Designing a small helical binder against the fimbrial protein LpfA

The target is the long polar fimbrial protein LpfA from Hafnia. The binding site lies across several of its β-strands and the adjoining loops, a surface rich in serine and threonine with small hydrophobic patches between them. All structures and binding outcomes described here are computed predictions, and none has been measured.

The target sequence is: MNFSMKKISAQVLLCLSIAAMSSHVMAADATINISGQVVSEGCSIAANSLNVVLPDIDANTLATTGSTSEYEPFKIDFTDCSRGIAQVAISYTATGGDNSDAGMDTYWANIGTAKNVNAEIRDTGAGGADKPAQPNSTGSIIDISPATNSASENFKVRIRNNGVGAATTGTVVVNFTMVFTYV

The starting design, a 90-residue helical minibinder, is: GISLRDVWDGVEEEVKSNPEAKKEFNKFMKEMSELLKKYGNDQNNPEYQKKQREFIRFMRSAFDKYAKKQGYSEEDRKKYRSMFRDPDDQ

Structure prediction before any mutation:
């Protein structure tokens, strides 16, 4: 193995990896609860889309302002859409209005026990798109398949330090709340 | 012509660029969220349905303001206001 810069970088990386693995016992559990309306002339959200469980998050990676986890993809499946519905327009409500950064309109509050974190959610659509999915905002329009009366919309989520202080261990629970307008 | 996506983009732009529209949008989002929580996400609840109709009317109004700024004719604006579904138009 060539040991100039790569050797130094590999040794530093190995030390950091060992230390990080040693501290992962205290990693926070993260859960995204997806809430939305169910309407009699609309769509249902499939049950497997209602709870998104994230991999354990290493609190040490969230120690400083602006630190983030990796993005974790998830999707929302709309099923059993009423006949004649061609599209769904999404709006997002402020789930954190009681608990956090709702006034910022950028990030989703943590209602779990971990401190100094919030969540960033983005709509990745049918591919190539990367739009914020933010509290108190309008979202994307989703096309409903007339053949199946269903659709899927892809998202990604990450947990971030909210700038108040170092993140603590604990749970991360985000209520990702949507209002649907059927058209 | 103008698609539903164009209409929705116009609503988004009006909400983002007009502080009064943003405040009203935020109020709708809060009120609908509270009603969903109160009624266990029951969308058939009459109080929620009334609020949703009010929100749809707000969105139609927001698009009309956007479309007026963009120079859409009055005829086109009337046509596109009807594109939003109102599950109880009576």
């Amino acid at each position: 193995m060539n040991f100039s810069m790569k050797k130094i970088s590999a040794q530093v990386l190995l030390c950091l990896s060992i230390a990080a693995m040693s501290s992962h016992v205290m990693a926070a559990d993260a859960t995204i609860n997806i809430s939305g309306q169910v309407v009699s002339e609309g769509c249902s959200i499939a049950a497997n889309s209602l709870n998104v469980v994230l991999p354990d998050i290493d609190a040490n990676t969230l120690a400083t302002t602006g630190s983030t986890s990796e993005y974790e993809p998830f999707k929302i499946d709309f099923t059993d859409c009423s006949r004649g519905i061609a599209q769904v327009a999404i709006s997002y409500t402020a789930t954190g209005g009681d608990n956090s950064d709702a006034g910022m309109d950028t990030y989703w509050a943590n209602i779990g026990t971990a401190k100094n974190v919030n969540a960033e959610i983005r709509d990745t659509g049918a591919g190539g798109a990367d739009k914020p999915a933010q509290p108190n905002s309008t979202g994307s329009i989703i096309d409903i398949s007339p053949a199946t009366n269903s659709a899927s919309e892809n998202f990604k989520v990450r947990i971030r330090n909210n700038g108040v202080g170092a993140a603590t261990t604990g749970t991360v629970v985000v209520n990702f709340t949507m209002v649907f307008t059927y058209v | 012509g103008i698609s539903l996506r164009d209409v929705w983009d116009g609503v988004e732009e009006e909400v983002k660029s007009n502080p009064e529209a943003k405040k009203e949008f935020n109020k709708f989002m809060k009120e609908m969220s509270e009603l969903l929580k109160k009624y266990g996400n029951d969308q058939n609840n009459p109080e929620y349905q009334k609020k949703q109709r009010e929100f749809i009317r707000f969105m139609r109004s927001a698009f009309d303001k956007y479309a007026k700024k963009q120079g859409y004719s009055e005829e086109d604006r009337k046509k596109y206001r009807s594109m939003f579904r109102d599950p109880d138009d009576q």

In the starting model, the binder's first helix lies along target residues Thr138 to Ile141, its second crosses Asn136 and Thr93, and its third reaches Gln37, Phe180 and Thr181. Each round mutates the running best, which is replaced only when a variant is predicted to do better.

The first round changes binder Phe25 to Leu in the second helix, where the ring rests against target Asn136, Ser137 and Thr138. Engineered into the running best, the mutation is predicted to loosen binding, and it is dropped. Leucine only grazes Asn136, and although binder Met29 and Ser33 find new contacts, Met29 loses target Ser91. A broad ring probably covers this stretch of strand better than a shorter, branched side chain.

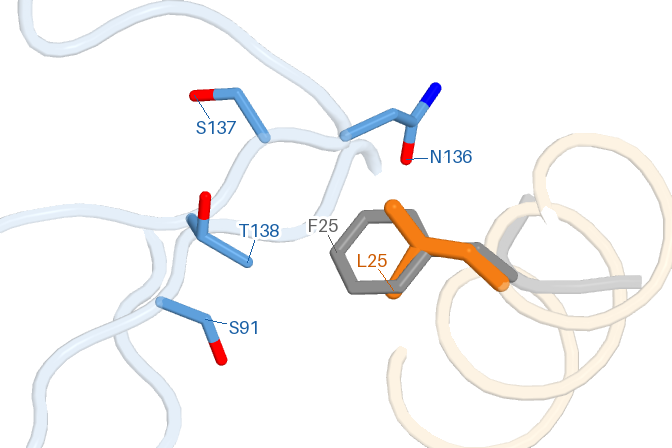
Phe25 to Leu near target Ser91 and Asn136 to Thr138, with the old side chain gray, the new one orange and target residues blue. Here and below, any dashes link polar atoms that lie close in one sampled model; the description keeps to bonds found in a majority of the models.

The second round combines Arg5 to Lys, Glu12 to Gln, Leu36 to Phe and Gln43 to Met. Arg5 holds target Ile141 and forms a salt bridge with Asp143, Glu12 meets Thr138, Leu36 meets Gln37, and Gln43, in a loop, brushes Gln37 and Val38. With these mutations in place, the binder is expected to bind far worse. The model yields no reliable placement on the target, so the contacts cannot identify a cause.

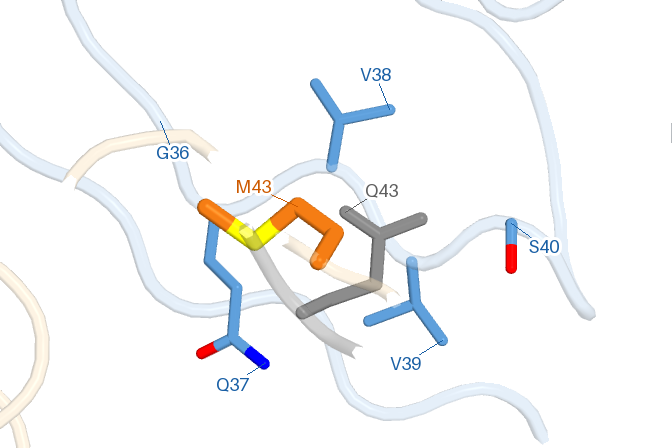
Gln43 to Met beside target Gly36 to Ser40.

The third round makes Lys22 to Arg, Phe25 to Tyr, Gln52 to Asn and Ile56 to Val. Lys22 pairs with target Asp105 and hydrogen-bonds to the Asn136 backbone, Phe25 covers Asn136 to Thr138, Gln52 bonds to the Phe180 backbone, and Ile56 skims Thr181. For this set, predicted binding is far lower. No dependable complex emerges; each change is chemically conservative, but small shifts in reach and bulk may add up.

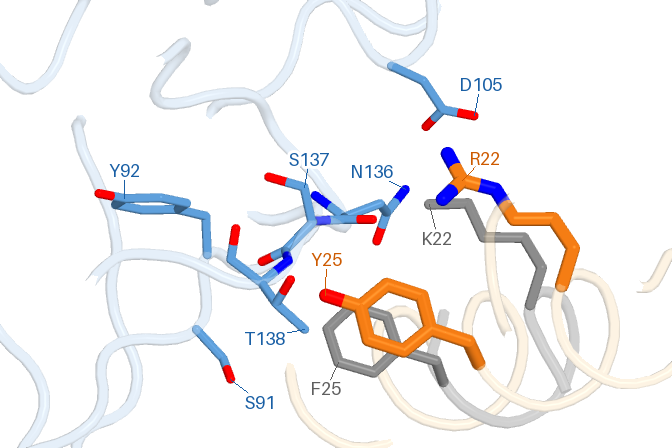
Phe25 to Tyr and Lys22 to Arg near target Asp105 and Asn136 to Thr138.

The fourth round changes Glu12 to Trp in the first helix, where the glutamate leans on target Thr138. The Trp12 form is predicted to grip the target more tightly and becomes the running best. The binder shifts position, and the indole lies over both Ser137 and Thr138. A large, flat ring plausibly buries more of these small, uncharged residues than a carboxylate can.

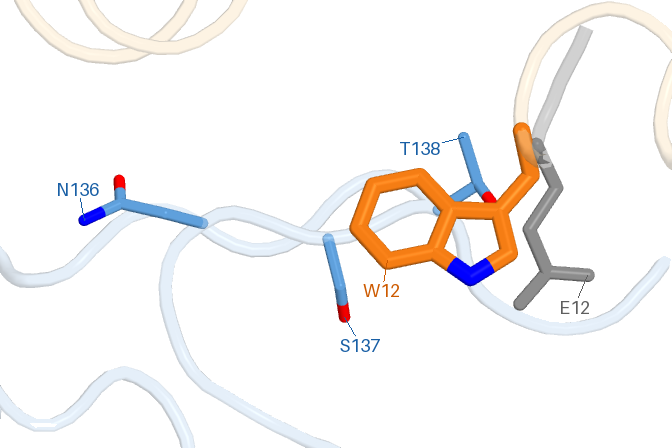
Glu12 to Trp at target Asn136 to Thr138, with the old binder laid onto the new pose.

The fifth round tests Leu36 to Ile, Asn44 to Ser, Ile56 to Met and Phe84 to His. In the current pose Leu36 touches target Asn48, while the other three have no lasting target contact. Under these mutations, predicted affinity goes down, and they are discarded. The binder moves again, bringing Ile36 to target Gln37, Met56 to Thr181 and Gln43 to Val38, while Ser44 and His84 stay clear. These contacts do not explain the decline.

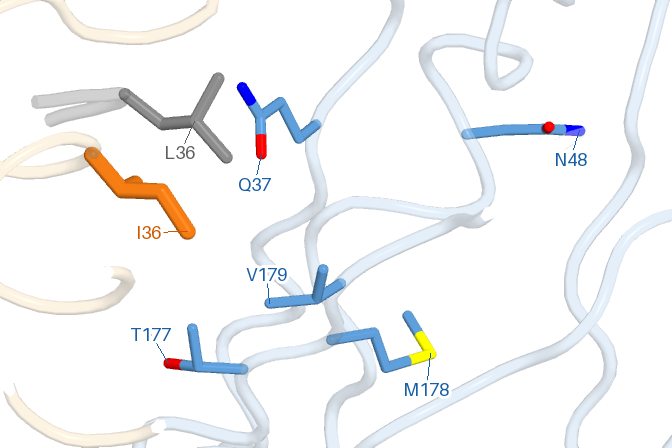
Leu36 to Ile near target Gln37, Asn48 and Val179.

The sixth round introduces Leu4 to Ser, Arg5 to Gln, Ser33 to Asn and Met83 to Leu. Leu4 lies against target Gln87, Ile141 and Val183, Arg5 contacts Ile141 and Asp143, Ser33 meets Thr93, and Met83, in the fourth helix, has no stable partner. Added to the running best, the mutations tighten predicted binding, and all are carried forward. In a shifted pose, Ser4 hydrogen-bonds to target Gln87, Gln5 lies along Ser140 and Ile141 and bonds to the latter's backbone, Asn33 stays on Thr93, and Leu83 reaches Val183. Binder Asp9 also gains a salt bridge with target Lys131. Better matching of polar and nonpolar groups may be responsible, though no single mutation can be credited.

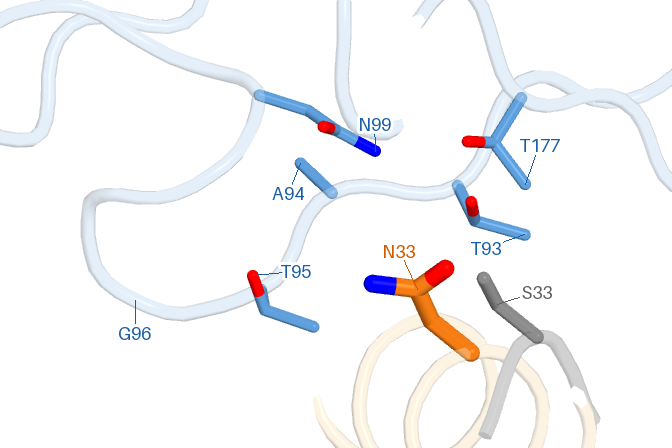
Ser33 to Asn beside target Thr93, Ala94 and Thr95.

The seventh round makes Trp12 to Gln, Lys22 to Thr, Ile56 to His and Met59 to Asn. Trp12 covers target Ser137 and Thr138, Lys22 bonds to the Asn136 backbone, Ile56 sits on Thr181, and Met59 grazes Thr138. With these changes, the binder is predicted to bind far worse. Gln12 keeps both neighbors and adds hydrogen bonds to Thr138, Thr22 loses touch with the target, His56 remains on Thr181, and Asn59 just reaches it. New hydrogen bonds apparently cannot offset the combined changes, which make several nonpolar side chains polar.

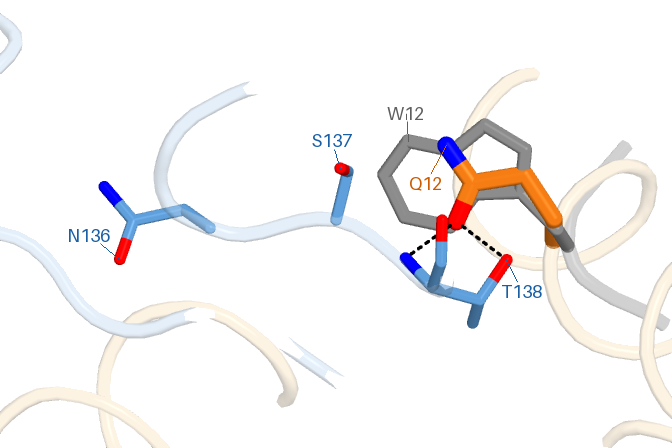
Trp12 to Gln against target Asn136, Ser137 and Thr138.

The eighth round combines Gln52 to His and Phe55 to Trp in the third helix with Ser82 to Val in the fourth. Gln52 bonds to the backbone of target Phe180, while Phe55 and Ser82 only skim Ser91 and Val183, respectively. For this trio, computed binding is higher, and the variant becomes the running best. Trp55 settles on target Ser91, which binder Met29 leaves, and Val82 rests against Val183. His52 gives up the hydrogen bond and only brushes Val179 to Thr181. Fuller packing probably outweighs that loss, although the contributions are not separated.

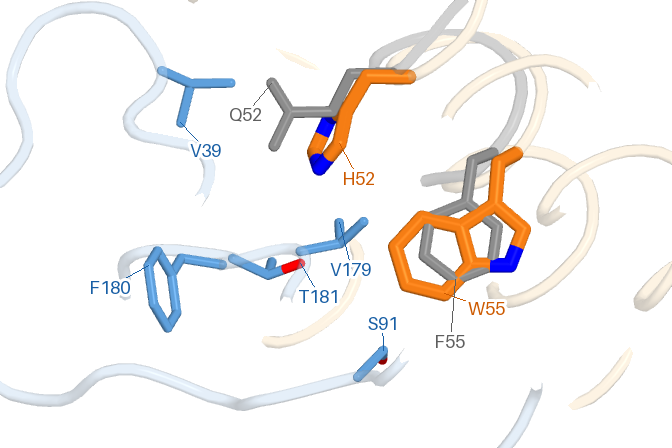
Gln52 to His and Phe55 to Trp near target Ser91 and Val179 to Thr181.

The ninth round tries Trp8 to Ile, Asn44 to His and Trp55 to Gln. Trp8 lies on target Ala89, Thr138 and Ile141 and hydrogen-bonds to the backbone at Ile90 and Gly139; Asn44 grazes Ser40, and Trp55 covers Ser91. This form is predicted to grip the target far less tightly. It has no trustworthy docked arrangement. Removing both indoles from the middle of the interface is a likely cause, but their shares are unknown.

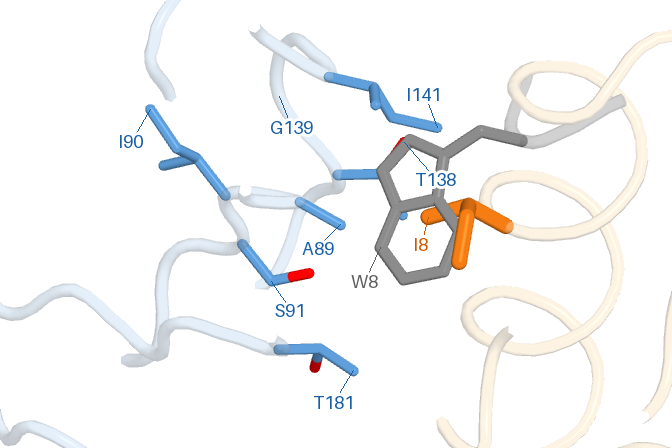
Trp8 to Ile among target Ala89, Ile90, Thr138, Gly139 and Ile141.

The tenth round makes Trp8 to Phe, Asp9 to Leu and Asn26 to Ser. Trp8 again starts among target Ala89, Thr138 and Ile141 with its backbone bonds, Asp9 pairs with Lys131, and Asn26 rests on Asn136. Under these mutations, expected affinity falls steeply. Phe8 occupies the same place but, lacking the indole NH, loses the hydrogen bonds. Leu9 forfeits the salt bridge, Ser26 scarcely reaches Asn136, and binder Gln5 loses its bond to target Gly139. Aromatic packing alone seems unable to replace this polar network.

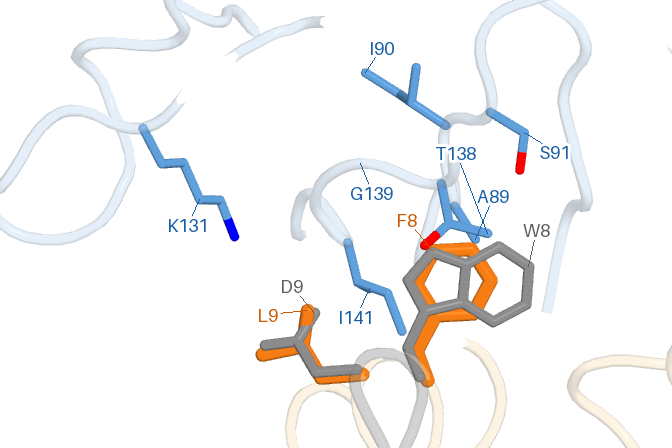
Trp8 to Phe and Asp9 to Leu near target Ala89, Lys131, Gly139 and Ile141.

The eleventh round introduces Met29 to Glu, Gln43 to Phe, Tyr48 to Glu and Ile56 to Phe. Met29 lies against target Thr93 and Asn136, with a backbone hydrogen bond to Thr93; Gln43 meets Gln37 and Val38, Tyr48 meets Gln37, and Ile56 meets Thr181. Built into the running best, these mutations greatly loosen predicted binding. The model cannot place the variant with confidence. Burying carboxylates against uncharged residues may be costly, though the other changes could contribute.

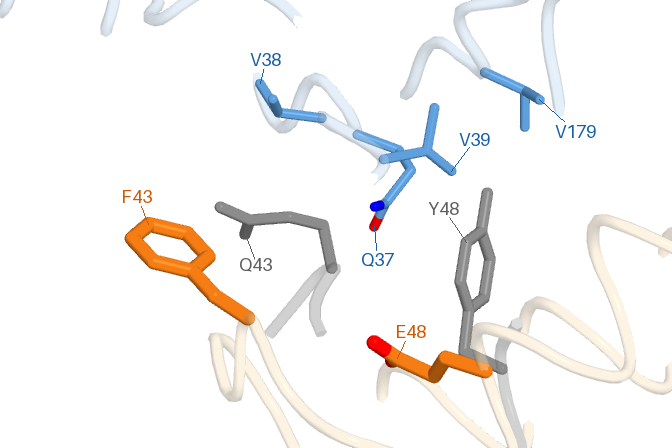
Gln43 to Phe and Tyr48 to Glu near target Gln37 and Val38, with the variant laid onto the earlier design's pose.

The twelfth round combines Trp12 to Gly, Asn33 to Gly, Tyr48 to Phe and Val82 to Pro. Trp12 covers target Ser137 and Thr138, Asn33 touches Thr93 and Ala94, Tyr48 touches Gln37, and Val82 touches Val183. With these in place, the binder is expected to bind far worse. No credible complex results. Glycine removes contact surface, and both glycine and proline tend to destabilize helices, so the fold itself may suffer.

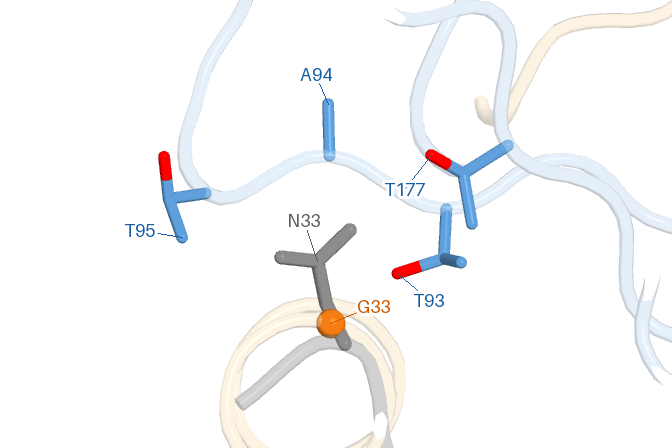
Asn33 to Gly near target Thr93 and Ala94, with the variant laid onto the earlier design's pose.

The thirteenth round changes Gln49 to Leu, at a third-helix position with no persistent target contact. For this mutation, predicted binding is about steady, and the running best keeps its glutamine. Leucine makes no lasting contact either, which probably explains the indifference.

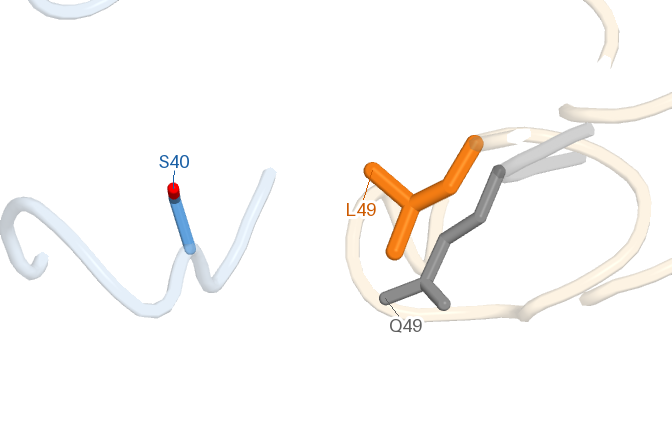
Gln49 to Leu, shown with target Ser40.

The fourteenth round makes Gln5 to Met, Asp9 to Ser and Lys30 to Asn. Gln5 lies on target Ser140 and bonds to the backbone of Gly139 and Ile141, Asp9 pairs with Lys131, and Lys30 skims Thr93 and Ala94. This form is predicted to grip the target less tightly. Met5 touches Ser140 and Ile141 without hydrogen bonds, Ser9 loses contact, and Asn30 stays marginal. Binder Asn33 gains a bond to the target's Ala94 backbone, but this seems too little to replace the first helix's polar links.

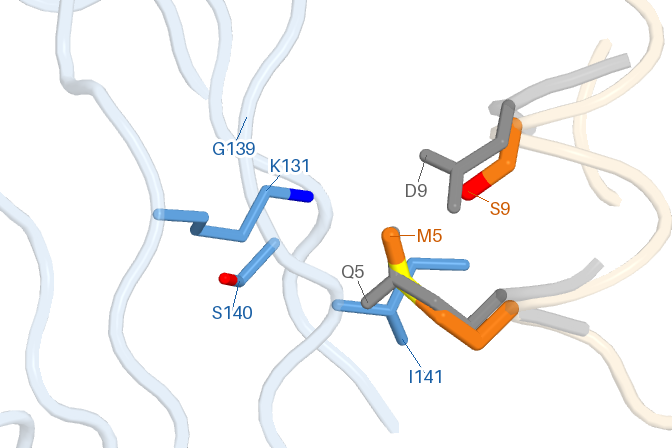
Gln5 to Met and Asp9 to Ser near target Lys131 and Gly139 to Ile141.

The fifteenth round changes only Ile56 to Phe, where the isoleucine rests on target Thr181. Under this mutation, predicted affinity goes down. The ring still meets Thr181, but binder Val82 loses target Val183. The new shape may disturb how the third and fourth helices sit together on this strand.

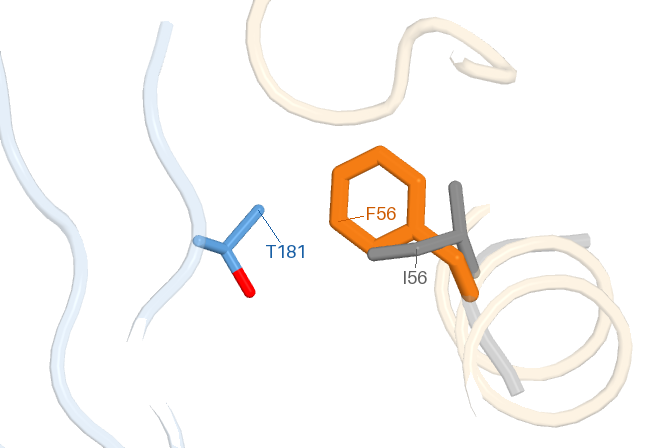
Ile56 to Phe against target Thr181.

The sixteenth round tests Met29 to Ala, Asn44 to Met and Leu83 to Ala. Met29 spans target Thr93 and Asn136, Asn44 grazes Ser40, and Leu83 lies against Ile141 and Val183. Placed in the running best, the mutations sharply loosen predicted binding. The variant finds no well-defined position, plausibly because the alanines leave gaps where larger hydrophobic side chains stood.

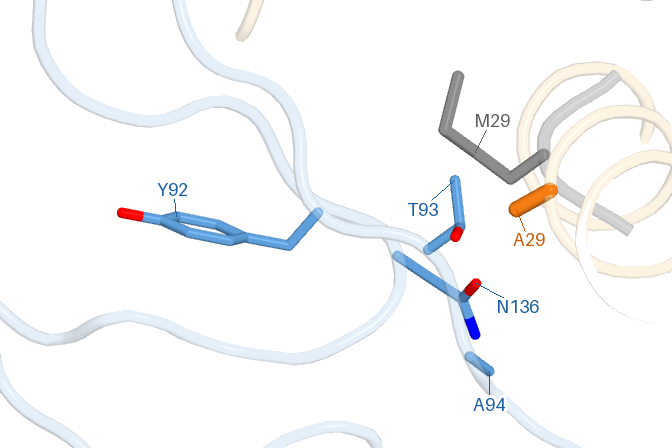
Met29 to Ala near target Tyr92, Thr93, Ala94 and Asn136.

The best design overall is that of the eighth round, carrying Leu4 to Ser, Arg5 to Gln, Glu12 to Trp, Ser33 to Asn, Gln52 to His, Phe55 to Trp, Ser82 to Val and Met83 to Leu. It is predicted to bind far better than the starting design, with a confidently modelled interface.

Its sequence is: GISSQDVWDGVWEEVKSNPEAKKEFNKFMKEMNELLKKYGNDQNNPEYQKKHREWIRFMRSAFDKYAKKQGYSEEDRKKYRVLFRDPDDQ

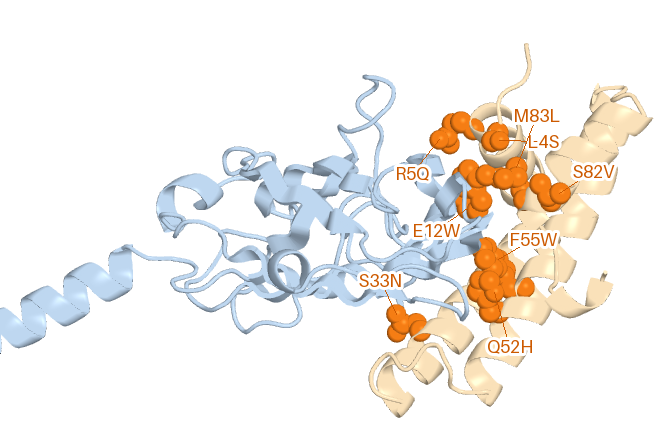
The final complex, with the target pale blue, the binder pale orange and side chains that differ from the start as orange spheres.

The predictions favor a binder that lays broad aromatic rings over this target's small side chains. Single mutations support Trp12 and Phe25 over target Asn136 to Thr138, and Ile56 rather than phenylalanine at Thr181. The remaining evidence comes from grouped mutations and is less certain. It favors Trp8, which combines packing with backbone hydrogen bonds, and Trp55 on target Ser91, with Met29 against Thr93 and Asn136, and Val82 and Leu83 against Val183. Polar residues are favored where they have specific partners: Ser4 with target Gln87, Gln5 with the backbone of Gly139 and Ile141, and Asp9 with Lys131. The predictions argue against shrinking the central aromatic and hydrophobic side chains, burying charge against the neutral strands, stripping the first helix of its polar links, and placing glycine or proline in the contacting helices.